An arginine on one of the target's helices marked this site, a positive charge next to a histidine and a short way from an exposed phenylalanine. The target was a Bifidobacterium EIIA protein of the phosphoenolpyruvate-dependent sugar phosphotransferase system, and the binder was a nanobody. All structures and binding outcomes here were computed, and none was measured.

Target sequence: MKRLMVWEPALAANDKHTLISSVAESLAQQGVVSFGEQDALVEALVAREDLGNTLIATNTAIPHATCPAVTEGAFVYVKLAEPLLDWSEGAAVDRFVFTVVPEQPSADDGEAVKRFFTSLADDAVLNVFSTGSQESVTQIFQ

Starting nanobody: QVQLVESGGGLVQPGRSLRLSCAASGYTLRGEFVAWYRQAPGKQRELVASIWYGRDPDYADSVKGRFTISRDNGKNTVYLQMNSLKPEDTAVYYCNVAGSGYWGQGTQVTVSS

In silico complex, binder last:
């Protein structure tokens, strides 16, 4: 399971599609996404979010997808300098934990996803992801 | 729009069985990580069982061999079959889709001693 931290990135535009595309490109550079298949991951993340938004706090989302283009599971934490207003109606979202997995995740990837999702039932963990400093987020993003 | 509704709780004698249901509306449970939690009075919410697409279900040690989590995608519902109930299983049981902030209101299970 790979883990990336993206703190206040320079985005070409401050919108949902630009963020998702930037994350997919970063994952392709890490070898997580098959060369030339970044658009498949973008589509999977958008399609998943369209089934019901993934907000876990007023400013925090956990977008996720299973995608054949993904070769190894990955988490990507993103903190934006300016919130997105087009992620979900009525929300200004500046914190994201992206989770992407292959169609057949390894046992290690599956365990990491379970640990992450179940950790969010702990309000202290949720608060760090939603409001924590870069240092605090890095400490729990292991 | 999105709702999770737990049902199937009740008052039962030790050794009996209950089947809990978590029905979703406005949200598709297929492929999602769904978990049952329970919370007894004065205690923290604890994970009981979880199910995720393409993975074997997982259980807390205290319920292994007695509880079974399952999914019916056709009914958009996740179940918790609870066999050989004990007084220490008394709690409010919640389901959660761990890819969202969605929680049900819970269903009470009381196992009389």
């Amino acid at each position: 399971m790979k883990r990336l931290m993206v703190w206040e990135p320079a985005l070409a535009a401050n919108d949902k599609h630009t963020l998702i595309s930037s994350v997919a490109e970063s994952l392709a550079q890490q070898g997580v996404v098959s060369f030339g298949e970044q658009d498949a991951l973008v589509e999977a993340l958008v399609a998943r979010e369209d089934l019901g938004n993934t907000l876990i706090a007023t400013n925090t989302a956990i977008p996720h997808a299973t995608c054949p283009a993904v070769t190894e599971g990955a988490f990507v934490y993103v903190k934006l300098a300016e919130p997105l207003l087009d992620w979900s109606e009525g929300a200004a979202v500046d914190r994201f934990v992206f989770t992407v997995v292959p169609e057949q995740p390894s046992a290690d990837d599956g365990e990491a996803v379970k640990r992450f999702f179940t950790s969010l039932a702990d309000d202290a963990v949720l608060n760090v992801f939603s409001t924590g400093s870069q240092e605090s987020v890095t400490q729990i993003f292991q | 729009q999105v709702q999770l509704v737990e049902s199937g709780g009740g008052l039962v004698q030790p050794g009996r069985s209950l089947r809990l249901s978590c029905a979703a509306s406005g949200y598709t449970l297929r492929g999602e990580f769904v978990a049952w939690y329970r919370q007894a009075p004065g205690k923290q919410r604890e994970l009981v069982a979880s199910i995720w697409y393409g993975r074997d279900p997982d259980y807390a040690d205290s319920v292994k061999g007695r509880f079974t989590i399952s999914r019916d995608n056709g009914k958009n519902t996740v179940y918790l079959q609870m066999n050989s109930l004990k007084p220490e299983d008394t709690a409010v049981y919640y389901c959660n889709v761990a890819g969202s902030g969605y929680w049900g209101q819970g269903t009470q299970v009381t196992v009389s001693s």

Numbering runs sequentially along each chain, with no antibody scheme. In the starting model, the binder's CDR1 residues Y27 and E32 engaged target R48, while F33 and CDR3's A98 lay against target F117. In CDR2, W52 covered the patch around target G110 and D58 paired with target K114. Framework residues rested on target T118 and A121. The starting design served as the first lead.

Trial 1 was Y53N+A98F+S100L, which lost heavily to the current lead on predicted affinity. Binder A98 had sat against target F117, whereas Y53 only grazed target E103 and S100 brushed L55, I56 and I62. The variant could not be placed reliably on the target. A ring may have been too large for the alanine's space, but three simultaneous changes left the cause open.

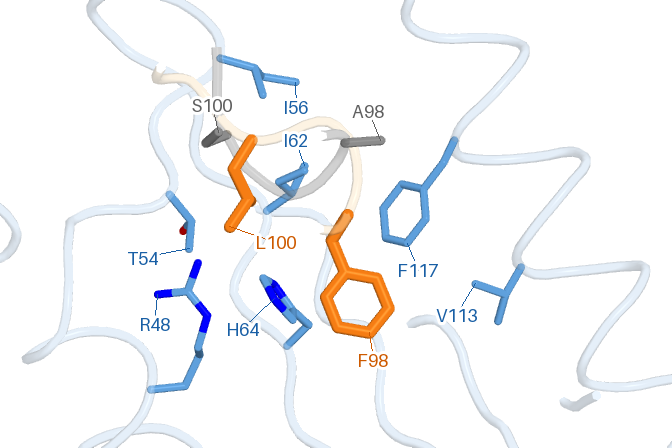
A98F and S100L near target R48, I56, I62 and F117, with old side chains in gray, new ones in orange and target residues in blue. The close-ups each come from a single predicted structure, whose polar contacts are dashed; some don't hold up in repeat predictions, and the text doesn't count them.

In trial 2, G26D was a large setback for predicted binding. This CDR1 glycine had made only glancing contact with target L51, and the aspartate variant had no trustworthy pose. So little contact did not explain the loss, though glycine permits backbone angles that the loop may have needed.

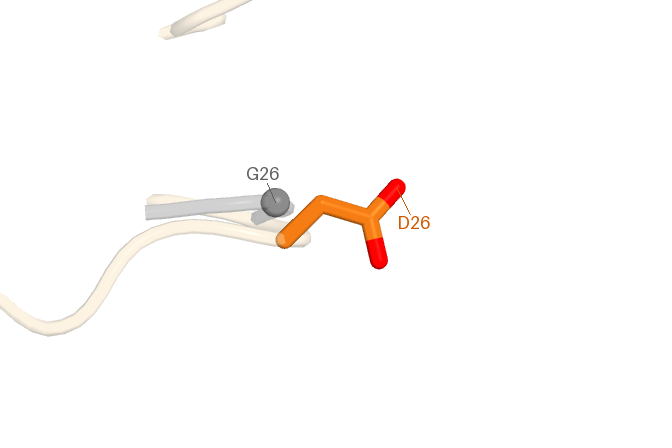
G26D laid onto the earlier pose, with no target residue close enough to draw.

Trial 3, F33L, was expected to weaken the complex severely. Binder F33 had lain across K114, F117 and T118 on a target helix, and with leucine the model found no convincing arrangement. Leucine is also hydrophobic, so the ring's size and flat face probably mattered.

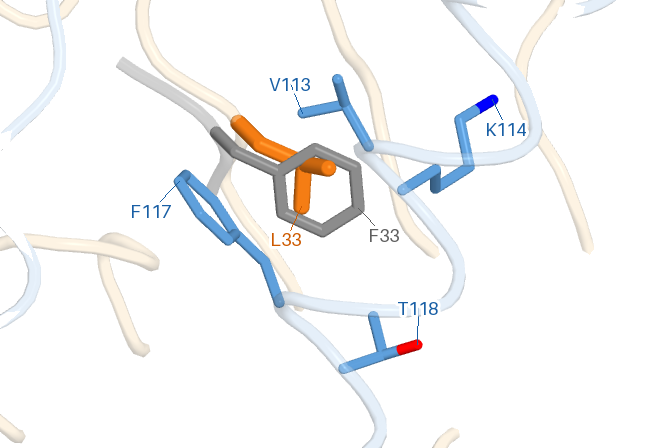
F33L beside target V113, K114, F117 and T118.

The R55I+A98L+G99S variant of trial 4 lost to the current lead on predicted affinity. Binder R55 had leaned on target G110, A98 on F117, and G99 had just reached I62. No dependable pose emerged. As in trial 1, position 98 had grown, which hinted at crowding without isolating it.

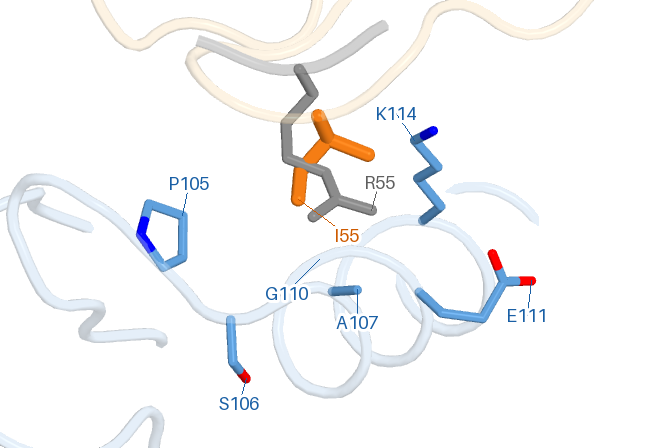
R55I near target P105, A107, G110 and E111.

In trial 5, R55F was a neutral change for modelled binding. The phenylalanine kept the arginine's contact with target G110 and also touched P105. Apparently the positive charge was dispensable in this background, and a ring could cover the same surface. R55 stayed.

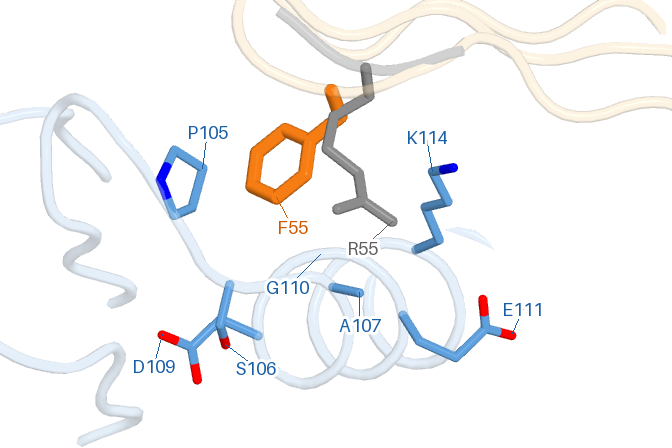
R55F near target P105, A107, G110 and E111.

Trial 6, W52Y+G99H+Y102F, was expected to leave the complex about as strong as before. Binder Y52 kept target G110 and V113 but exchanged V101 and P105 for K114. H99 gained a hydrogen bond to the target's F117 backbone and contact with L120 and A121. Meanwhile F102, lacking a hydroxyl, lost the bond to the target's N53 backbone, and binder G101 lost its backbone bond to target L55. Gains and losses may have cancelled, and nothing was carried forward.

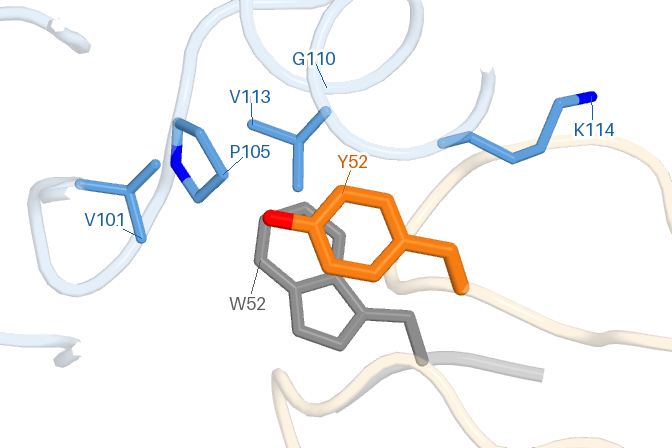
W52Y beside target V101, P105, G110, V113 and K114.

In trial 7, Y53T+S100R beat the current lead on predicted affinity. Binder T53 made no lasting contact, while R100 hydrogen-bonded to the target's N53 backbone, where the serine had barely reached the surface. However, R100 also sat near the like-charged target R48, and binder G101 and Y102 lost their hydrogen bonds to the target backbone. The contacts did not clearly account for the gain. Both substitutions entered the lead.

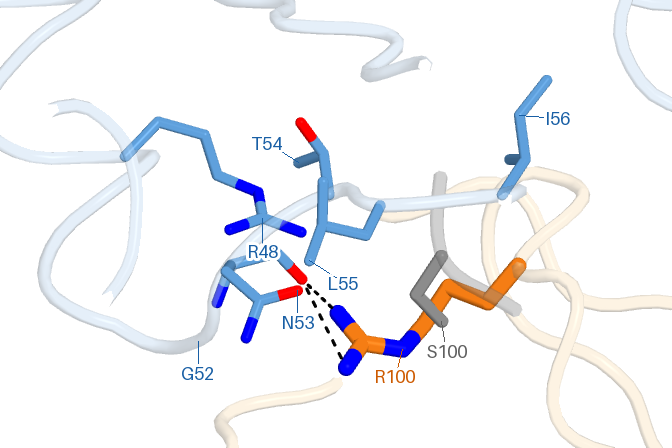
S100R near target R48, N53, L55 and I56.

Trial 8 introduced G101L, a neutral change for predicted binding. The glycine had skimmed target L55 and I56, and the leucine settled against T54. Binder R100 left target N53 for L120, touching it and bonding to its backbone, while binder R55 bonded to the target's G110 backbone. The rearrangement brought no net benefit and was not kept.

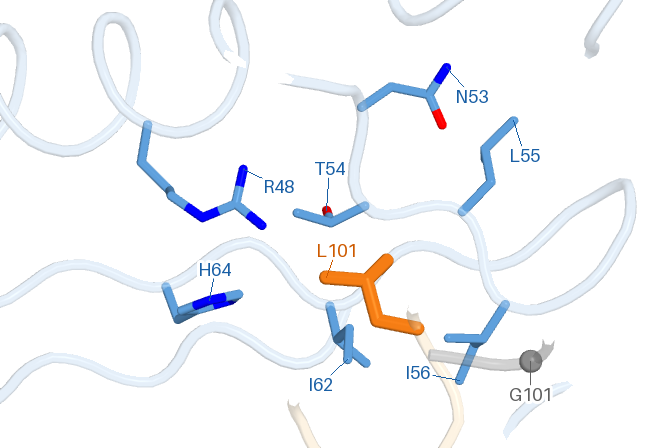
G101L near target T54, L55, I56 and I62, with the old binder laid onto the new pose.

In trial 9, F33I+W52T was expected to weaken the complex greatly. It removed both the binder ring over target F117 and the one spanning target V101, P105, G110 and V113, and no reliable pose remained. Short, branched side chains probably could not cover those surfaces. Trial 3 suggested that losing F33 might have been enough.

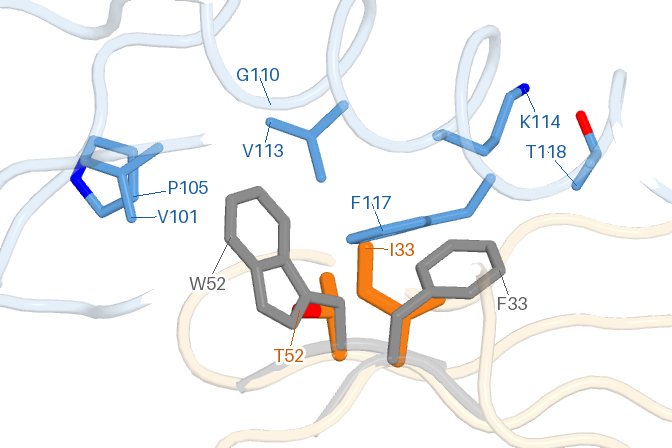
F33I and W52T laid onto the earlier pose, near target P105, G110, V113 and F117.

The S50Q+R55L+D58T variant of trial 10 fell far behind the current lead on predicted affinity. Binder S50 had hardly touched target K114, R55 had rested on A107 and G110, and D58 had formed a salt bridge with K114, despite lying near the acidic E111. The variant had no convincing placement. Losing the salt bridge was a plausible cause, but D58 was not changed alone.

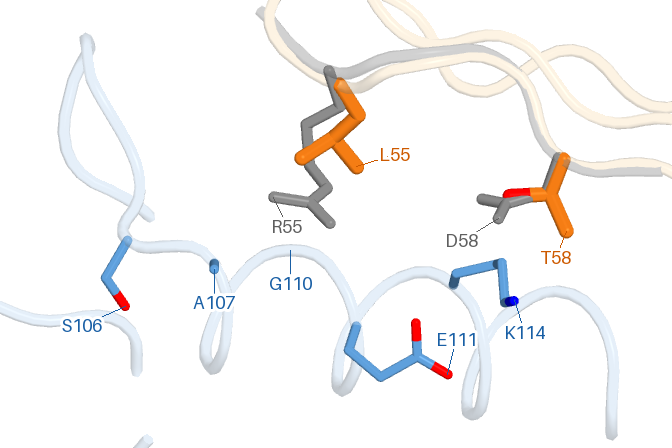
R55L and D58T laid onto the earlier pose, near target A107, G110, E111 and K114.

In trial 11, Y27F+F33Y was a major setback for modelled binding, although it only removed one hydroxyl and added another. Binder Y27 had hydrogen-bonded to target R48 and lain against R48 and G52, while F33 had covered K114, F117 and T118. The pose became uncertain. Either the missing hydrogen bond or a polar group pushed into the F33 contact could have been responsible.

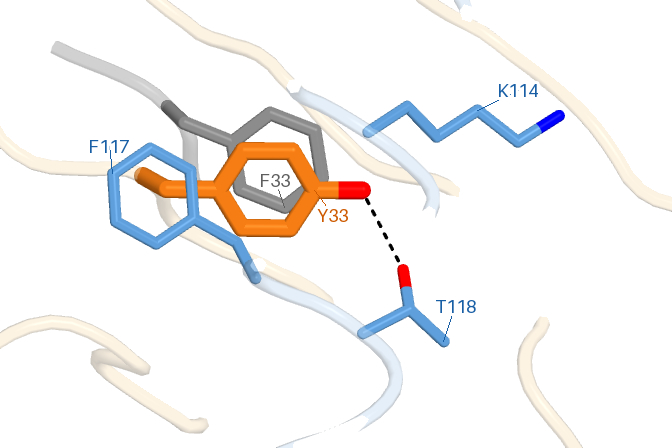
F33Y beside target K114, F117 and T118.

Trial 12, E32T, was expected to weaken the complex. The binder's glutamate had formed a salt bridge with target R48 and a hydrogen bond with H64. Threonine managed a hydrogen bond to R48, and the backbone of binder G31 bonded to both target residues, but binder Y27 and W52 lost some packing. Neutral hydrogen bonds seemed an incomplete replacement for a carboxylate at this spot.

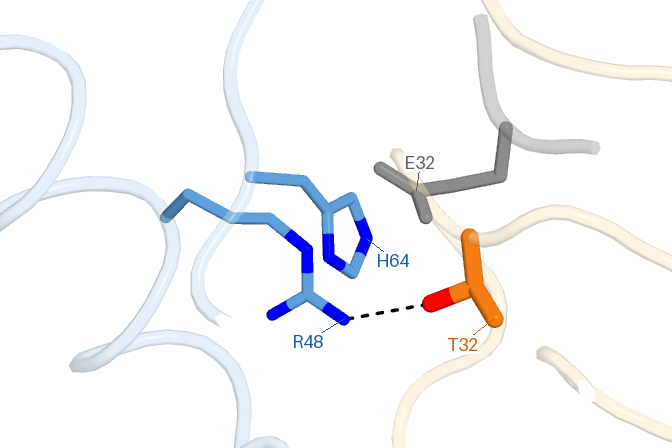
E32T beside target R48 and H64.

In trial 13, Y27R+E32G+R100Q lost badly to the current lead on predicted affinity. It removed both CDR1 partners of target R48, put a positive charge where Y27 had been, and replaced the arginine that had bonded to the target's N53 backbone. No credible pose was found. The damage around R48 fitted trial 12, though the three effects could not be separated.

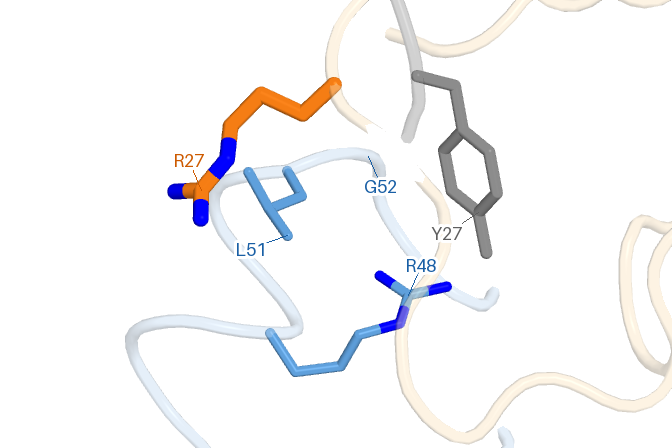
Y27R laid onto the earlier pose, near target R48, L51 and G52.

Trial 14 introduced R100E+G101L, a large setback for predicted binding, and the model could not settle on a pose. Since G101L alone had been neutral, the charge reversal was the likely culprit. Glutamate might have looked attractive near target R48, but with L101 present, R100 had turned toward target L120. Backbone carbonyls and the nearby target D123 would presumably have been poor company for an acid.

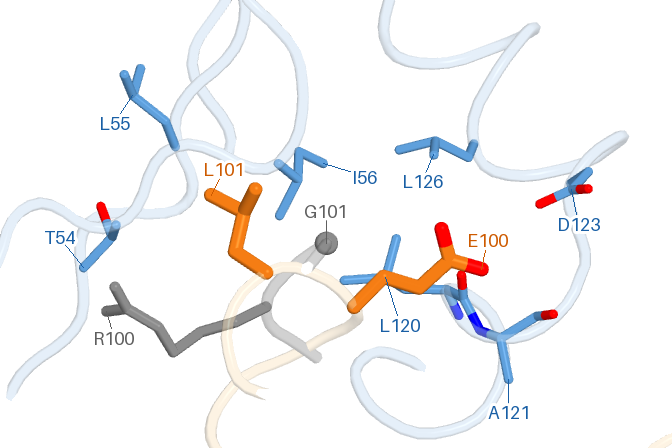
R100E and G101L near target I56, L120, A121 and D123.

In trial 15, W52Y+P57I+G101L was expected to strengthen the complex. Binder Y52 kept target G110 and V113 while giving up V101 and P105, L101 lay against T54, and position 57 had no steady contact before or after. The pose shifted, bringing binder D56 onto target G110 and moving R100 from the target's N53 backbone to that of L120 and A121. Binder Y27 lost target G52, and binder L47 lost T118. W52Y and G101L had each appeared in a tie, so the combination or an indirect effect of P57I may have mattered. All three were carried forward.

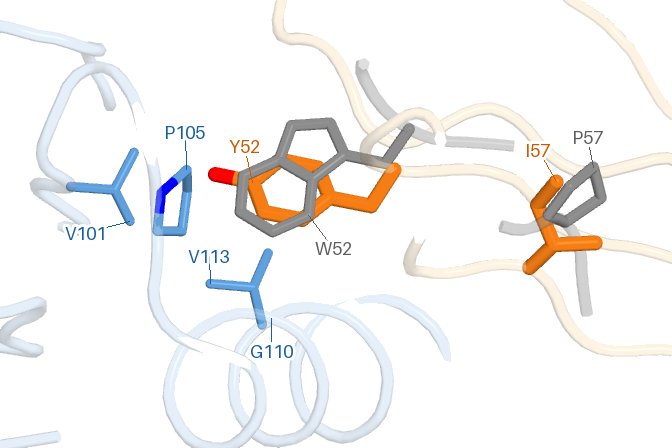
W52Y and P57I, with target V101, P105, G110 and V113.

In trial 16, the L29I variant won on predicted affinity and became the current lead. Neither side chain made steady contact with the target. Elsewhere, binder L101 reached target I62, and Y102 took over from Y27 in hydrogen bonding to target R48. The branched isoleucine may have adjusted how CDR1 sat, making the benefit indirect.

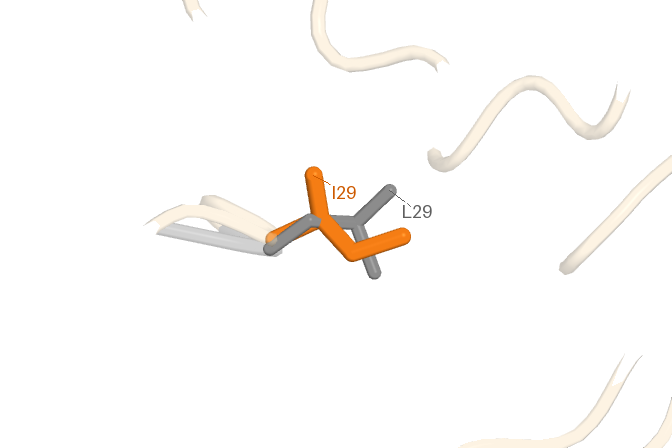
L29I, with no target residue close enough to draw.

Trial 17 introduced G54E, an improvement for modelled binding that was also kept. This CDR2 position had no steady target contact as glycine or as glutamate, and no other contacts changed appreciably. Loop shape or overall charge might have contributed, but the interface offered no explanation.

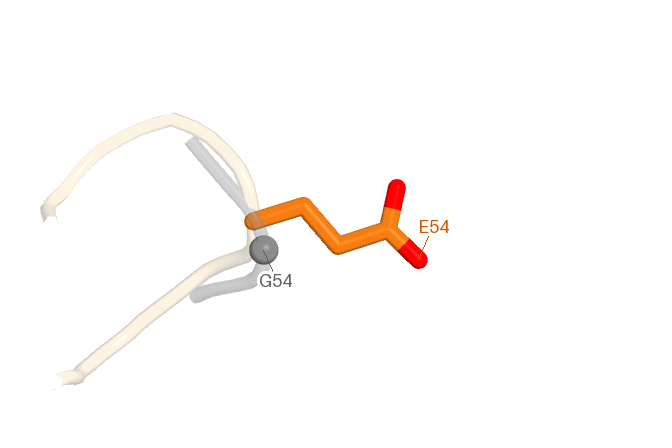
G54E, with no target residue near enough to be shown.

In trial 18, L101Q was expected to weaken the complex sharply. The binder's leucine had lain against target T54 and I56, and glutamine kept only I56. Binder R100 lost target I56, R55 lost its bond to the P105 backbone and D56 left G110, although binder L47 regained T118. Glycine had been tolerated here earlier, so the trouble was probably a polar amide on a greasy patch, beyond any simple loss of packing.

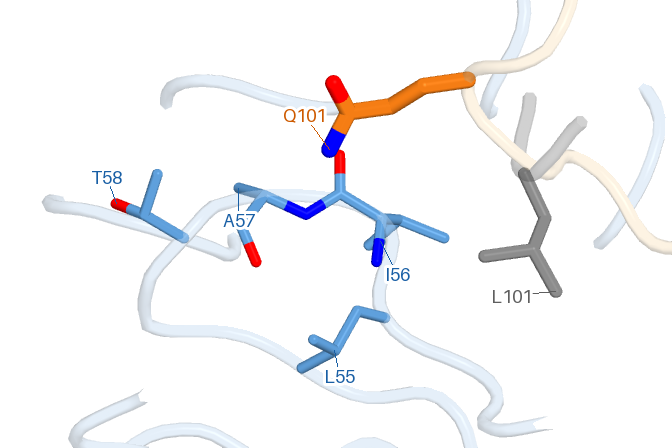
L101Q near target L55, I56, A57 and T58, with the old binder laid onto the new pose.

The best design overall came from trial 17 and carried L29I+W52Y+Y53T+G54E+P57I+S100R+G101L. Its predicted binding was far better than the starting nanobody's, and its interface was modelled with confidence.

Final nanobody: QVQLVESGGGLVQPGRSLRLSCAASGYTIRGEFVAWYRQAPGKQRELVASIYTERDIDYADSVKGRFTISRDNGKNTVYLQMNSLKPEDTAVYYCNVAGRLYWGQGTQVTVSS

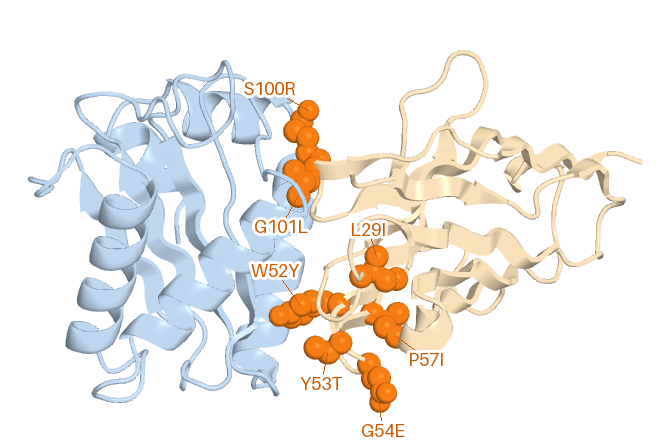
The whole final complex, with the target in pale blue, the binder in pale orange and the side chains that differ from the start as orange spheres.

Taken together, the predictions favored a binder that met target R48 and H64 with an acid at position 32, flanked by tyrosines at 27 and 102 for packing and hydrogen bonding. On the helix bearing target K114 and F117, they favored phenylalanine at 33, with a small residue at 98 and an acid at 58, although those last two were only changed alongside other positions. An aromatic at 52, either tryptophan or tyrosine, covered target G110 and V113.

In CDR3, the favored arrangement had arginine at 100, which in the final model bonded to the target's L120 and A121 backbone and formed a salt bridge with D123. Next to it, leucine at 101 suited target T54 and I56. Positions 29 and 54 showed that predicted gains could also come from outside the contact surface. The changes to avoid were replacing G26 with aspartate, shrinking F33, removing the charge of E32, making position 100 acidic and putting a polar amide at 101.